# Fitting an antibody to an acidic loop with a tryptophan in it

Acidic side chains are costly to take out of water, while a tryptophan's broad ring is well suited to burial. This site, on a Streptomyces serine/threonine protein kinase, mixed the two in one loop and posed both problems to an antibody Fv. All structures and binding outcomes here were computed, not measured.

Target: MRKSILAAAFAVTATAALTAPAGAVAPSSPVSAHVTPSVSAAARPSGTVPLSFSFIYRLDSSEWTQNAGRTSLTLNSCTSGSGRPFVVTLWEDGWTGDTNHGARTLTCKRGSSAVWKAPNKGDYYLSFTKGDDGDKIAGTASRTTP

Starting Fv: VH: QVQLVQSGAEVKKPGSSVKVSCKASGGSISSGPISWVRQAPGQGLEWMGWIYVGNGDTNYAQKFQGRVIITADESSNTAYMELNSLKSEDTAVYYCAKEDRRDYYDGGRSYTVYSIIWGQGTMVTVSS VL: DIVLTQTPLSLPVSLGDQASISCRSSQSLVNDLGDNKLHWYLQKPGQSPKLLIYKGSNRASGVPDRFSGSGSGTDFTLKISRVEAEDLGVYFCSQKLRGQPITFGAGTKLELK

Computed backbone of the complex, before any changes:
Amino acid sequence: MRKSILAAAFAVTATAALTAPAGAVAPSSPVSAHVTPSVSAAARPSGTVPLSFSFIYRLDSSEWTQNAGRTSLTLNSCTSGSGRPFVVTLWEDGWTGDTNHGARTLTCKRGSSAVWKAPNKGDYYLSFTKGDDGDKIAGTASRTTP
Amino acid sequence: QVQLVQSGAEVKKPGSSVKVSCKASGGSISSGPISWVRQAPGQGLEWMGWIYVGNGDTNYAQKFQGRVIITADESSNTAYMELNSLKSEDTAVYYCAKEDRRDYYDGGRSYTVYSIIWGQGTMVTVSS
Amino acid sequence: DIVLTQTPLSLPVSLGDQASISCRSSQSLVNDLGDNKLHWYLQKPGQSPKLLIYKGSNRASGVPDRFSGSGSGTDFTLKISRVEAEDLGVYFCSQKLRGQPITFGAGTKLELK
Repeated sequence: MRKSILAAAFAVTATAALTAPAGAVAPSSPVSAHVTPSVSAAARPSGTVPLSFSFIYRLDSSEWTQNAGRTSLTLNSCTSGSGRPFVVTLWEDGWTGDTNHGARTLTCKRGSSAVWKAPNKGDYYLSFTKGDDGDKIAGTASRTTP
Repeated sequence: QVQLVQSGAEVKKPGSSVKVSCKASGGSISSGPISWVRQAPGQGLEWMGWIYVGNGDTNYAQKFQGRVIITADESSNTAYMELNSLKSEDTAVYYCAKEDRRDYYDGGRSYTVYSIIWGQGTMVTVSS
Repeated sequence: DIVLTQTPLSLPVSLGDQASISCRSSQSLVNDLGDNKLHWYLQKPGQSPKLLIYKGSNRASGVPDRFSGSGSGTDFTLKISRVEAEDLGVYFCSQKLRGQPITFGAGTKLELK
């Protein structure tokens, strides 16, 4: 477990390992579901939750429950000193282990997106990773689930 | 319902290796992770690791890292656990376990039943 | 690793008694959804473990309602309202908290007086 190296916590954060998974939990904050104040519920896409992220090499999100189906993450903002891509993996939490539903490489750029097909109604989380080069990636995203 | 049938009992000498199989029926081993758990005689349960068969990802308990290899063959619907450099304290019953999910319809309602299915266990005895 | 401490280790009963088994965790088992990631198994002599209770309080399919689980965070209890002969065996608590190795309690043997 390399969580002690992770300095990916931030005030609006969303964190860990795998190790088992991977360790993954720290004061590194998980990716939180934030519902921004809105003028109308009708203006928000159904099943879409805003996220904030900040990490140096690893961050695991909070868990969420969703139905089976199409699951996506779209960046709304992203900053990086290096401009390097990063990887987002969708995990399903299970009783006898976790299921890796695939890694997706994202460019740190508004509009970059990842798409998965979640086969089960269940509990899921995201893992954000990149090489440990000291560069901090931070931004916001929308998670859309069925 | 998924069923897990394991290979038969084995007697091994110290320093050798054992490979236990776990064959699934009634469902695919790729539908979710498979864990391996052992139980020494008169003792509790000890988790060894798991595999997600879909991509071969494994996770091992630190105690077994470097000695255990968990693999699977999707075409035969079988998972395997290999334990190397056996010692007398490795004498135990070895189990595979898998989460099983089934959707049901009942009078126009649907619901999901969750269970954990265990193999029957494989006794491995390590003695000289 | 998360340590699960079960008490008692042996619980002698008469058929029809209530039984109560405790499991205490070295750290909180509540995940981000508010779920307690603590499960209970029964292992009858010569058999594999069988899931009884998941996520602290949910009965698995086919488990009689005389079994109930309660507790939160670090302290969990399994209760049997009226012990029947088929309930005899060893009870284990287990945790599957994300990011942690799976661990088990040492077991509680439910046996006749």

Numbering is sequential along each chain. Antibody residues carry VH or VL, and unprefixed residues belong to the target. Each variant was built on and compared with the template, the best design so far.

## 1. VH P33I + VL P101L

VH P33 lay against T96, G97 and D98, its backbone hydrogen-bonding to T96. VL P101 had no lasting contact. The modelled interaction got weaker. The pose shifted, and VH I33 met G97 and T99 without that bond. A branched side chain may have crowded the loop, though either replacement could have been responsible.

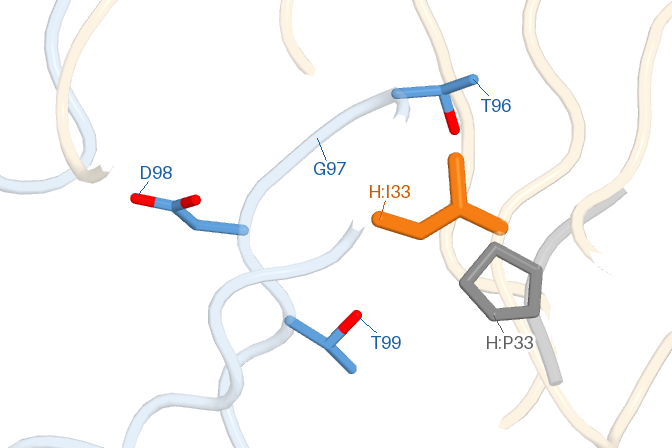
VH P33I beside T96, G97, D98 and T99, with old side chains gray, new ones orange and target residues blue. Throughout, dashed lines are the polar contacts of just the one model drawn; the text goes by what most predictions agree on, which may be fewer bonds.

## 2. VH S115D

VH S115 only grazed W95. With aspartate there, the modelled interaction got stronger, and this variant became the template. VH D115 made no lasting contact, but the pose moved, bringing VL K37 against W95 and breaking the VH R101 salt bridge to E92. The benefit was probably indirect.

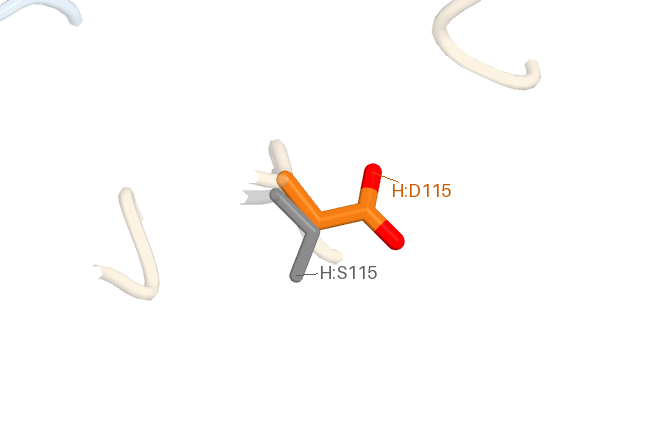
VH S115D, with the old binder overlaid on the new pose and no target residue close enough to draw.

## 3. VL L38H + VL R98I

VL L38 brushed W95, while VL R98 hydrogen-bonded to the S61 backbone and rested on E63 and Y125. Together the replacements weakened the modelled interaction. VL H38 lacked steady contacts, and VL I98 met E63, D93 and Y125 without the hydrogen bond. Hydrocarbon plausibly suited this acidic patch poorly, though its effect was not isolated.

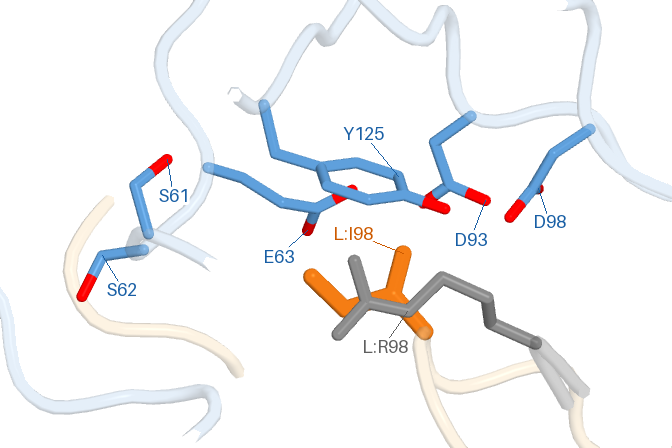
VL R98I with S61, S62, E63, D93, D98 and Y125.

## 4. VH P33A + VL K37R

VH P33 bonded to T96 through its backbone and touched G97 and D98. VL K37 paired with D93 and leaned on W95. The modelled interaction strengthened, and both replacements entered the template.

VH A33 kept the T96 bond and G97 contact, VL R37 kept both partners, and the VH S31 backbone gained a hydrogen bond to N120. Alanine may have eased the fit, or arginine's flat, charged tip may have better suited an acid beside a ring.

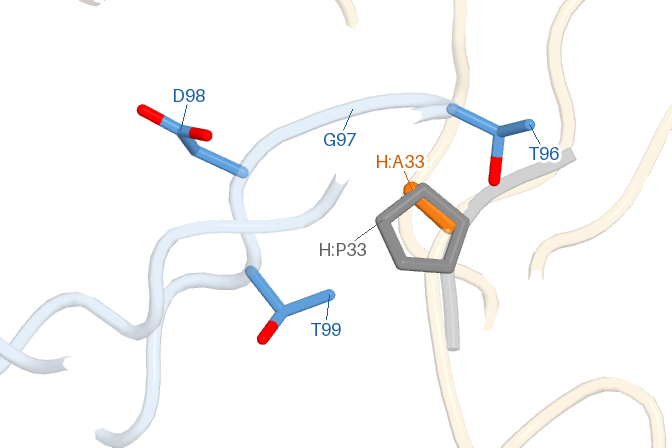
VH P33A near T96, G97, D98 and T99.

## 5. VH S31T + VH G32Y + VH I116V

VH S31 made its backbone bond to N120, VH G32 skimmed T99, and VH I116 rested on W95. The modelled interaction was about as strong as before, so the template stood. VH T31 kept the bond and VH Y32 reached N120, but the shorter VH V116 left W95. Gains and losses may have cancelled.

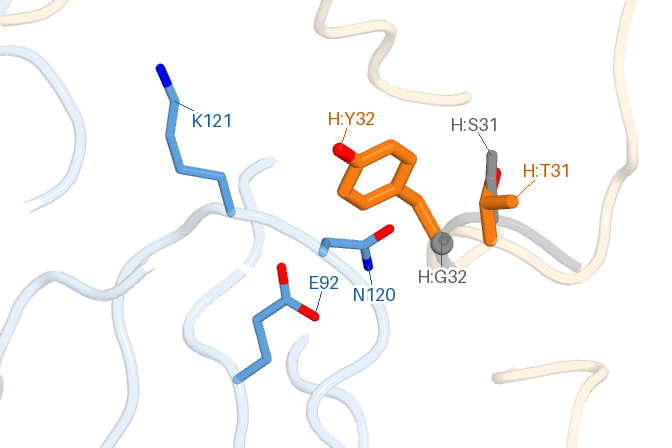
VH G32Y and VH S31T with E92, N120 and K121, the old binder overlaid on the new pose.

## 6. VH Y52W + VH D57I + VL I102S

VH Y52 lay on T99 and H101, VH D57 hydrogen-bonded to N100, and VL I102 grazed W95. The modelled interaction got much weaker. VH W52 additionally reached P119, but VH I57 could only rest against N100, and VL S102 scarcely met T96. Backbone bonds to T96 and N120 vanished, perhaps because the larger ring displaced the antibody.

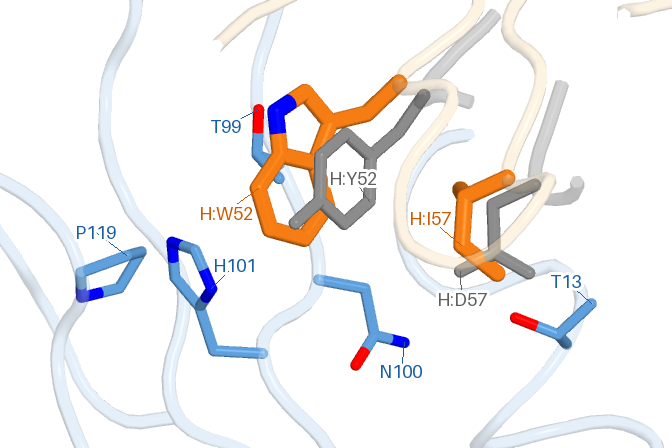
VH Y52W and VH D57I with T13, T99, N100, H101 and P119, the old binder overlaid on the new pose.

## 7. VH S31T

VH S31 held N120 through its backbone. Threonine alone left the modelled interaction essentially unchanged and was not kept. The bond survived, as expected of a contact that did not use the side chain.

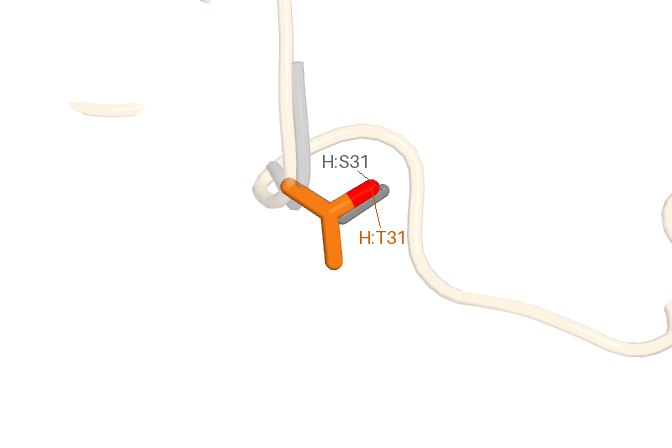
VH S31T, with the old binder overlaid on the new pose and no target residue within drawing range.

## 8. VH K98H + VL R37M

VH K98 had a glancing contact with T96, while VL R37 paired with D93 and lay on W95. A weaker modelled interaction followed. VH H98 remained peripheral, and VL M37 lost the salt bridge and most of the ring contact. The missing charge was the likelier cause, although both changed together.

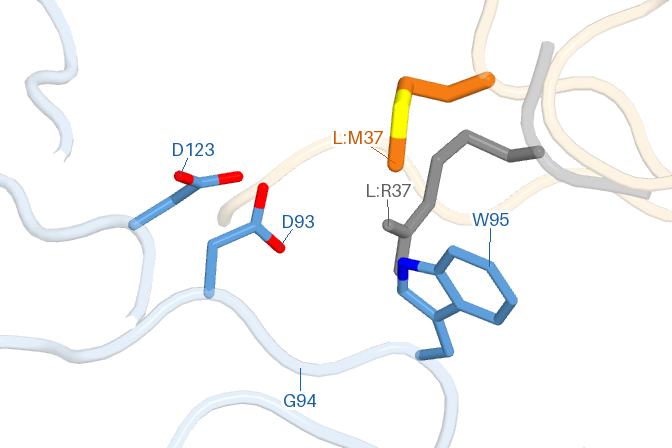
VL R37M beside D93, G94, W95 and D123.

## 9. VL S94F

VL S94 sat at the fringe of W95. Phenylalanine made the modelled interaction far weaker. The new ring hardly touched W95 either, and in the shifted pose VL R37 lost W95 and VH W50 lost T96. There was probably no room for such bulk.

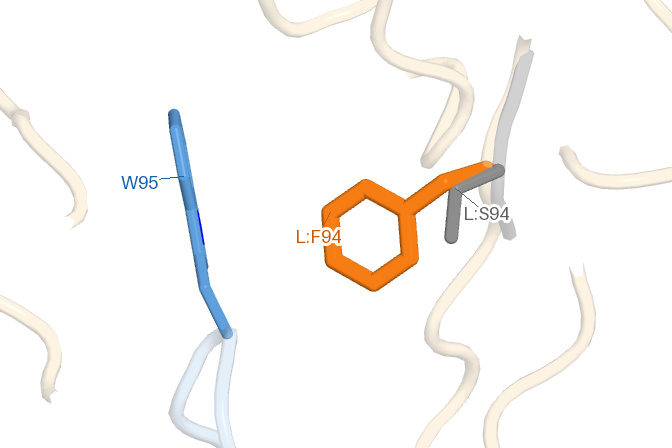
VL S94F and W95, with the old binder overlaid on the new pose.

## 10. VH G32Y + VH V53A + VH V113A

VH G32 skimmed T99, and neither valine had a steady target contact. The modelled interaction grew stronger, and all three replacements joined the template.

VH Y32 settled against N120, while the alanines stayed off the target. VH W50 and VH E99 gained hydrogen bonds to the backbones of D98 and T96, respectively, and VH R101 regained E92. The smaller residues may have let the loops reseat. The tyrosine could not take sole credit, having also appeared in variant 5.

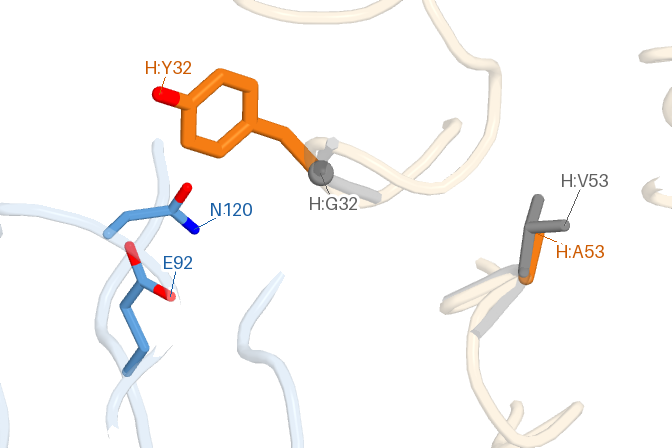
VH G32Y and VH V53A with E92 and N120, the old binder overlaid on the new pose.

## 11. VH D103G + VH S110I + VL V30L

VH D103 brushed K121, VH S110 hydrogen-bonded to it, and VL V30 had no regular partner. The modelled interaction held roughly level, and the template stayed. None of the new residues made lasting contact, suggesting that these links to K121 contributed little.

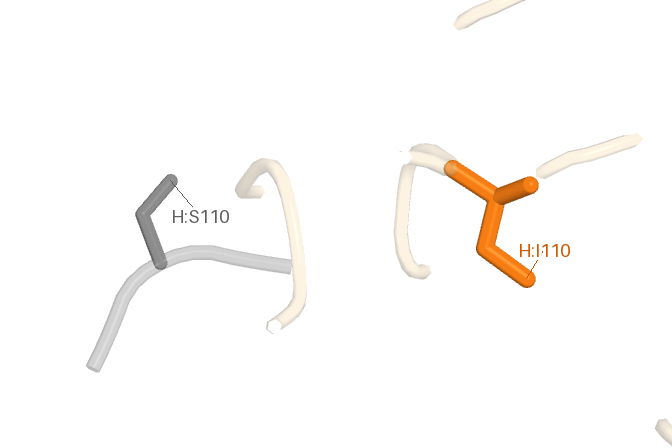
VH S110I, with the old binder overlaid on the new pose and no target residue near enough to show.

## 12. VH S35G + VH K98R

VH S35 nestled against T96 and hydrogen-bonded to its backbone, while VH K98 only grazed it. The modelled interaction weakened sharply. Both new residues barely reached T96, and the bonds gained by VH W50 and VH E99 disappeared. Losing the serine hydroxyl may have loosened this network, though arginine's bulk could also have contributed.

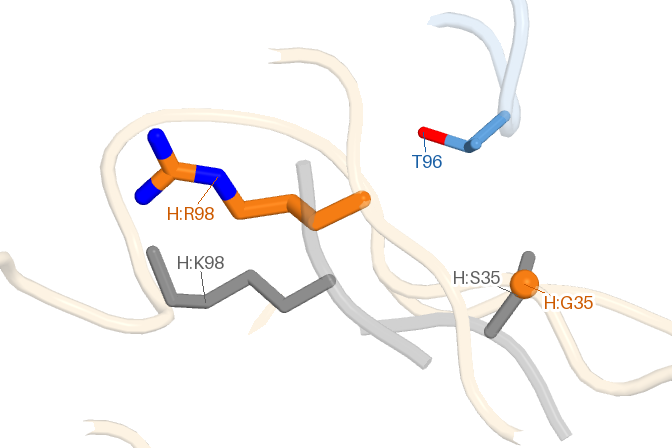
VH S35G and VH K98R beside T96.

## 13. VH E99K + VL D32V + VL R37K

VH E99 hydrogen-bonded to the backbones of W95 and T96. VL D32 touched S62 and bonded to the E63 backbone despite their like charges, and VL R37 engaged D93 and W95. This combination gave a much weaker modelled interaction.

VL K37 formed salt bridges with E63, D93 and D123, but VH K99 and VL V32 made neither of the acids' side-chain hydrogen bonds. Those carboxylates probably accepted bonds from backbone NH groups, which lysine and valine side chains cannot do.

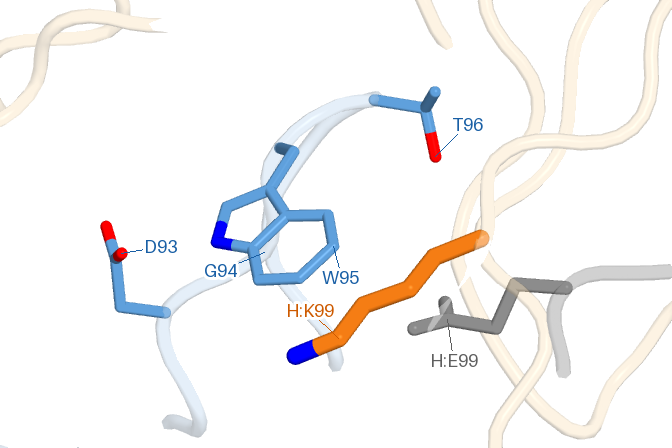
VH E99K with D93, G94, W95 and T96.

## 14. VH Y114F + VL L33F

VH Y114 rested on W95, and VL L33 on E63, W64 and D123. The modelled interaction became weaker. Both phenylalanines kept these partners, so their own contacts did not explain it. The pose did shift, costing bonds to the T96 and D93 backbones.

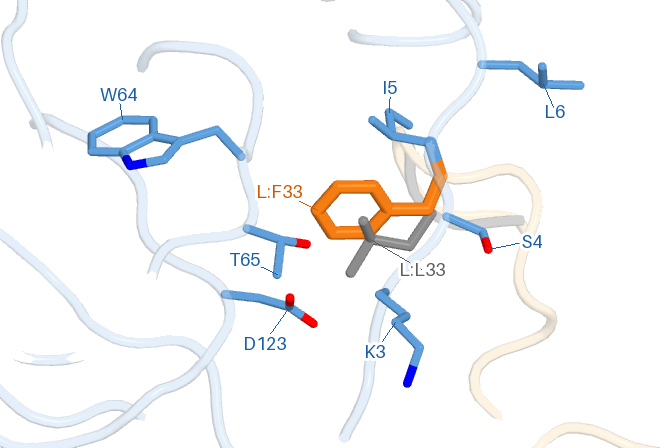
VL L33F with K3, S4, I5, L6, W64, T65 and D123.

## 15. VH Y32N + VH I34N + VL R98K

VH Y32 lay against N120, and VH I34 brushed T96. VL R98 formed salt bridges with D60 and E63, bonded to the S61 backbone and touched D93 and Y125. Little changed in the strength of the modelled interaction, and the template was retained.

Both asparagines made only marginal contact. VL K98 lost the salt bridges but kept the S61 bond, which isoleucine had lacked. Neither those bridges nor the tyrosine appeared essential.

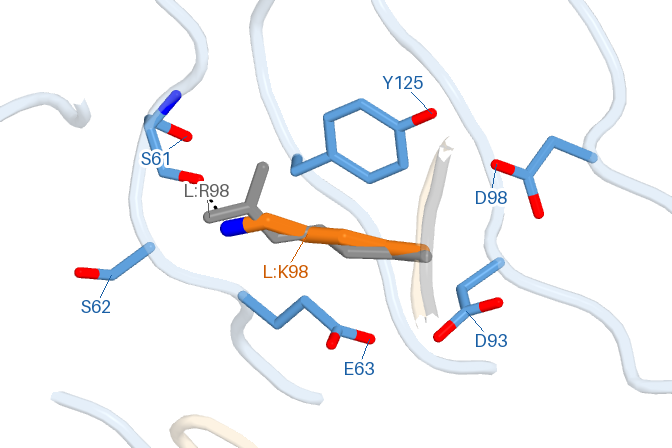
VL R98K with S61, S62, E63, D93, D98 and Y125, the old binder overlaid on the new pose.

## What this target wanted

Variant 10 was the best design, with a confidently predicted interface and a far stronger modelled interaction than the start. It carried VH G32Y + VH P33A + VH V53A + VH V113A + VH S115D + VL K37R.

Final Fv: VH: QVQLVQSGAEVKKPGSSVKVSCKASGGSISSYAISWVRQAPGQGLEWMGWIYAGNGDTNYAQKFQGRVIITADESSNTAYMELNSLKSEDTAVYYCAKEDRRDYYDGGRSYTAYDIIWGQGTMVTVSS VL: DIVLTQTPLSLPVSLGDQASISCRSSQSLVNDLGDNRLHWYLQKPGQSPKLLIYKGSNRASGVPDRFSGSGSGTDFTLKISRVEAEDLGVYFCSQKLRGQPITFGAGTKLELK

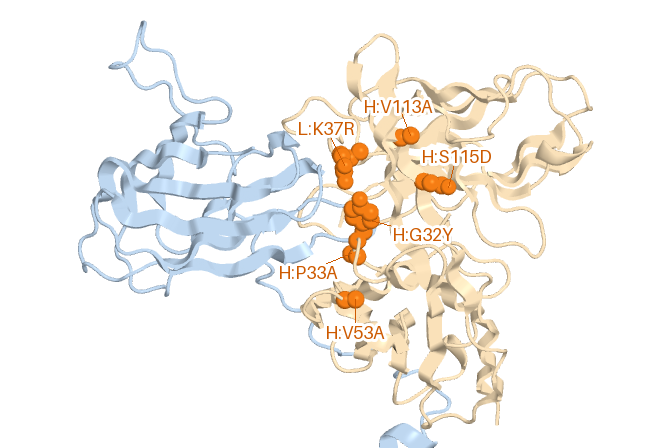
The final complex, with the target pale blue, the binder pale orange and side chains that differ from the start as orange spheres.

The predictions favored a close grip on the D93–D98 loop, with a small residue at VH 33 and hydrogen-bonding side chains at VH S35, VH W50 and VH E99. Positive charges at VL R37 and VL K96 faced the loop's acids, while VH Y114 and VL R37 helped cover W95. On the flank, they favored a basic hydrogen-bond donor at VL 98 and leucine at VL 33, and aspartate at VH 115 helped without steady target contact.

They disfavored bulk at VL 94 and, less certainly because replacements came in groups, larger side chains at VH 33 and VH 52, uncharged hydrophobic ones at VL 37 and VL 98, and trading backbone-binding acids for extra salt bridges.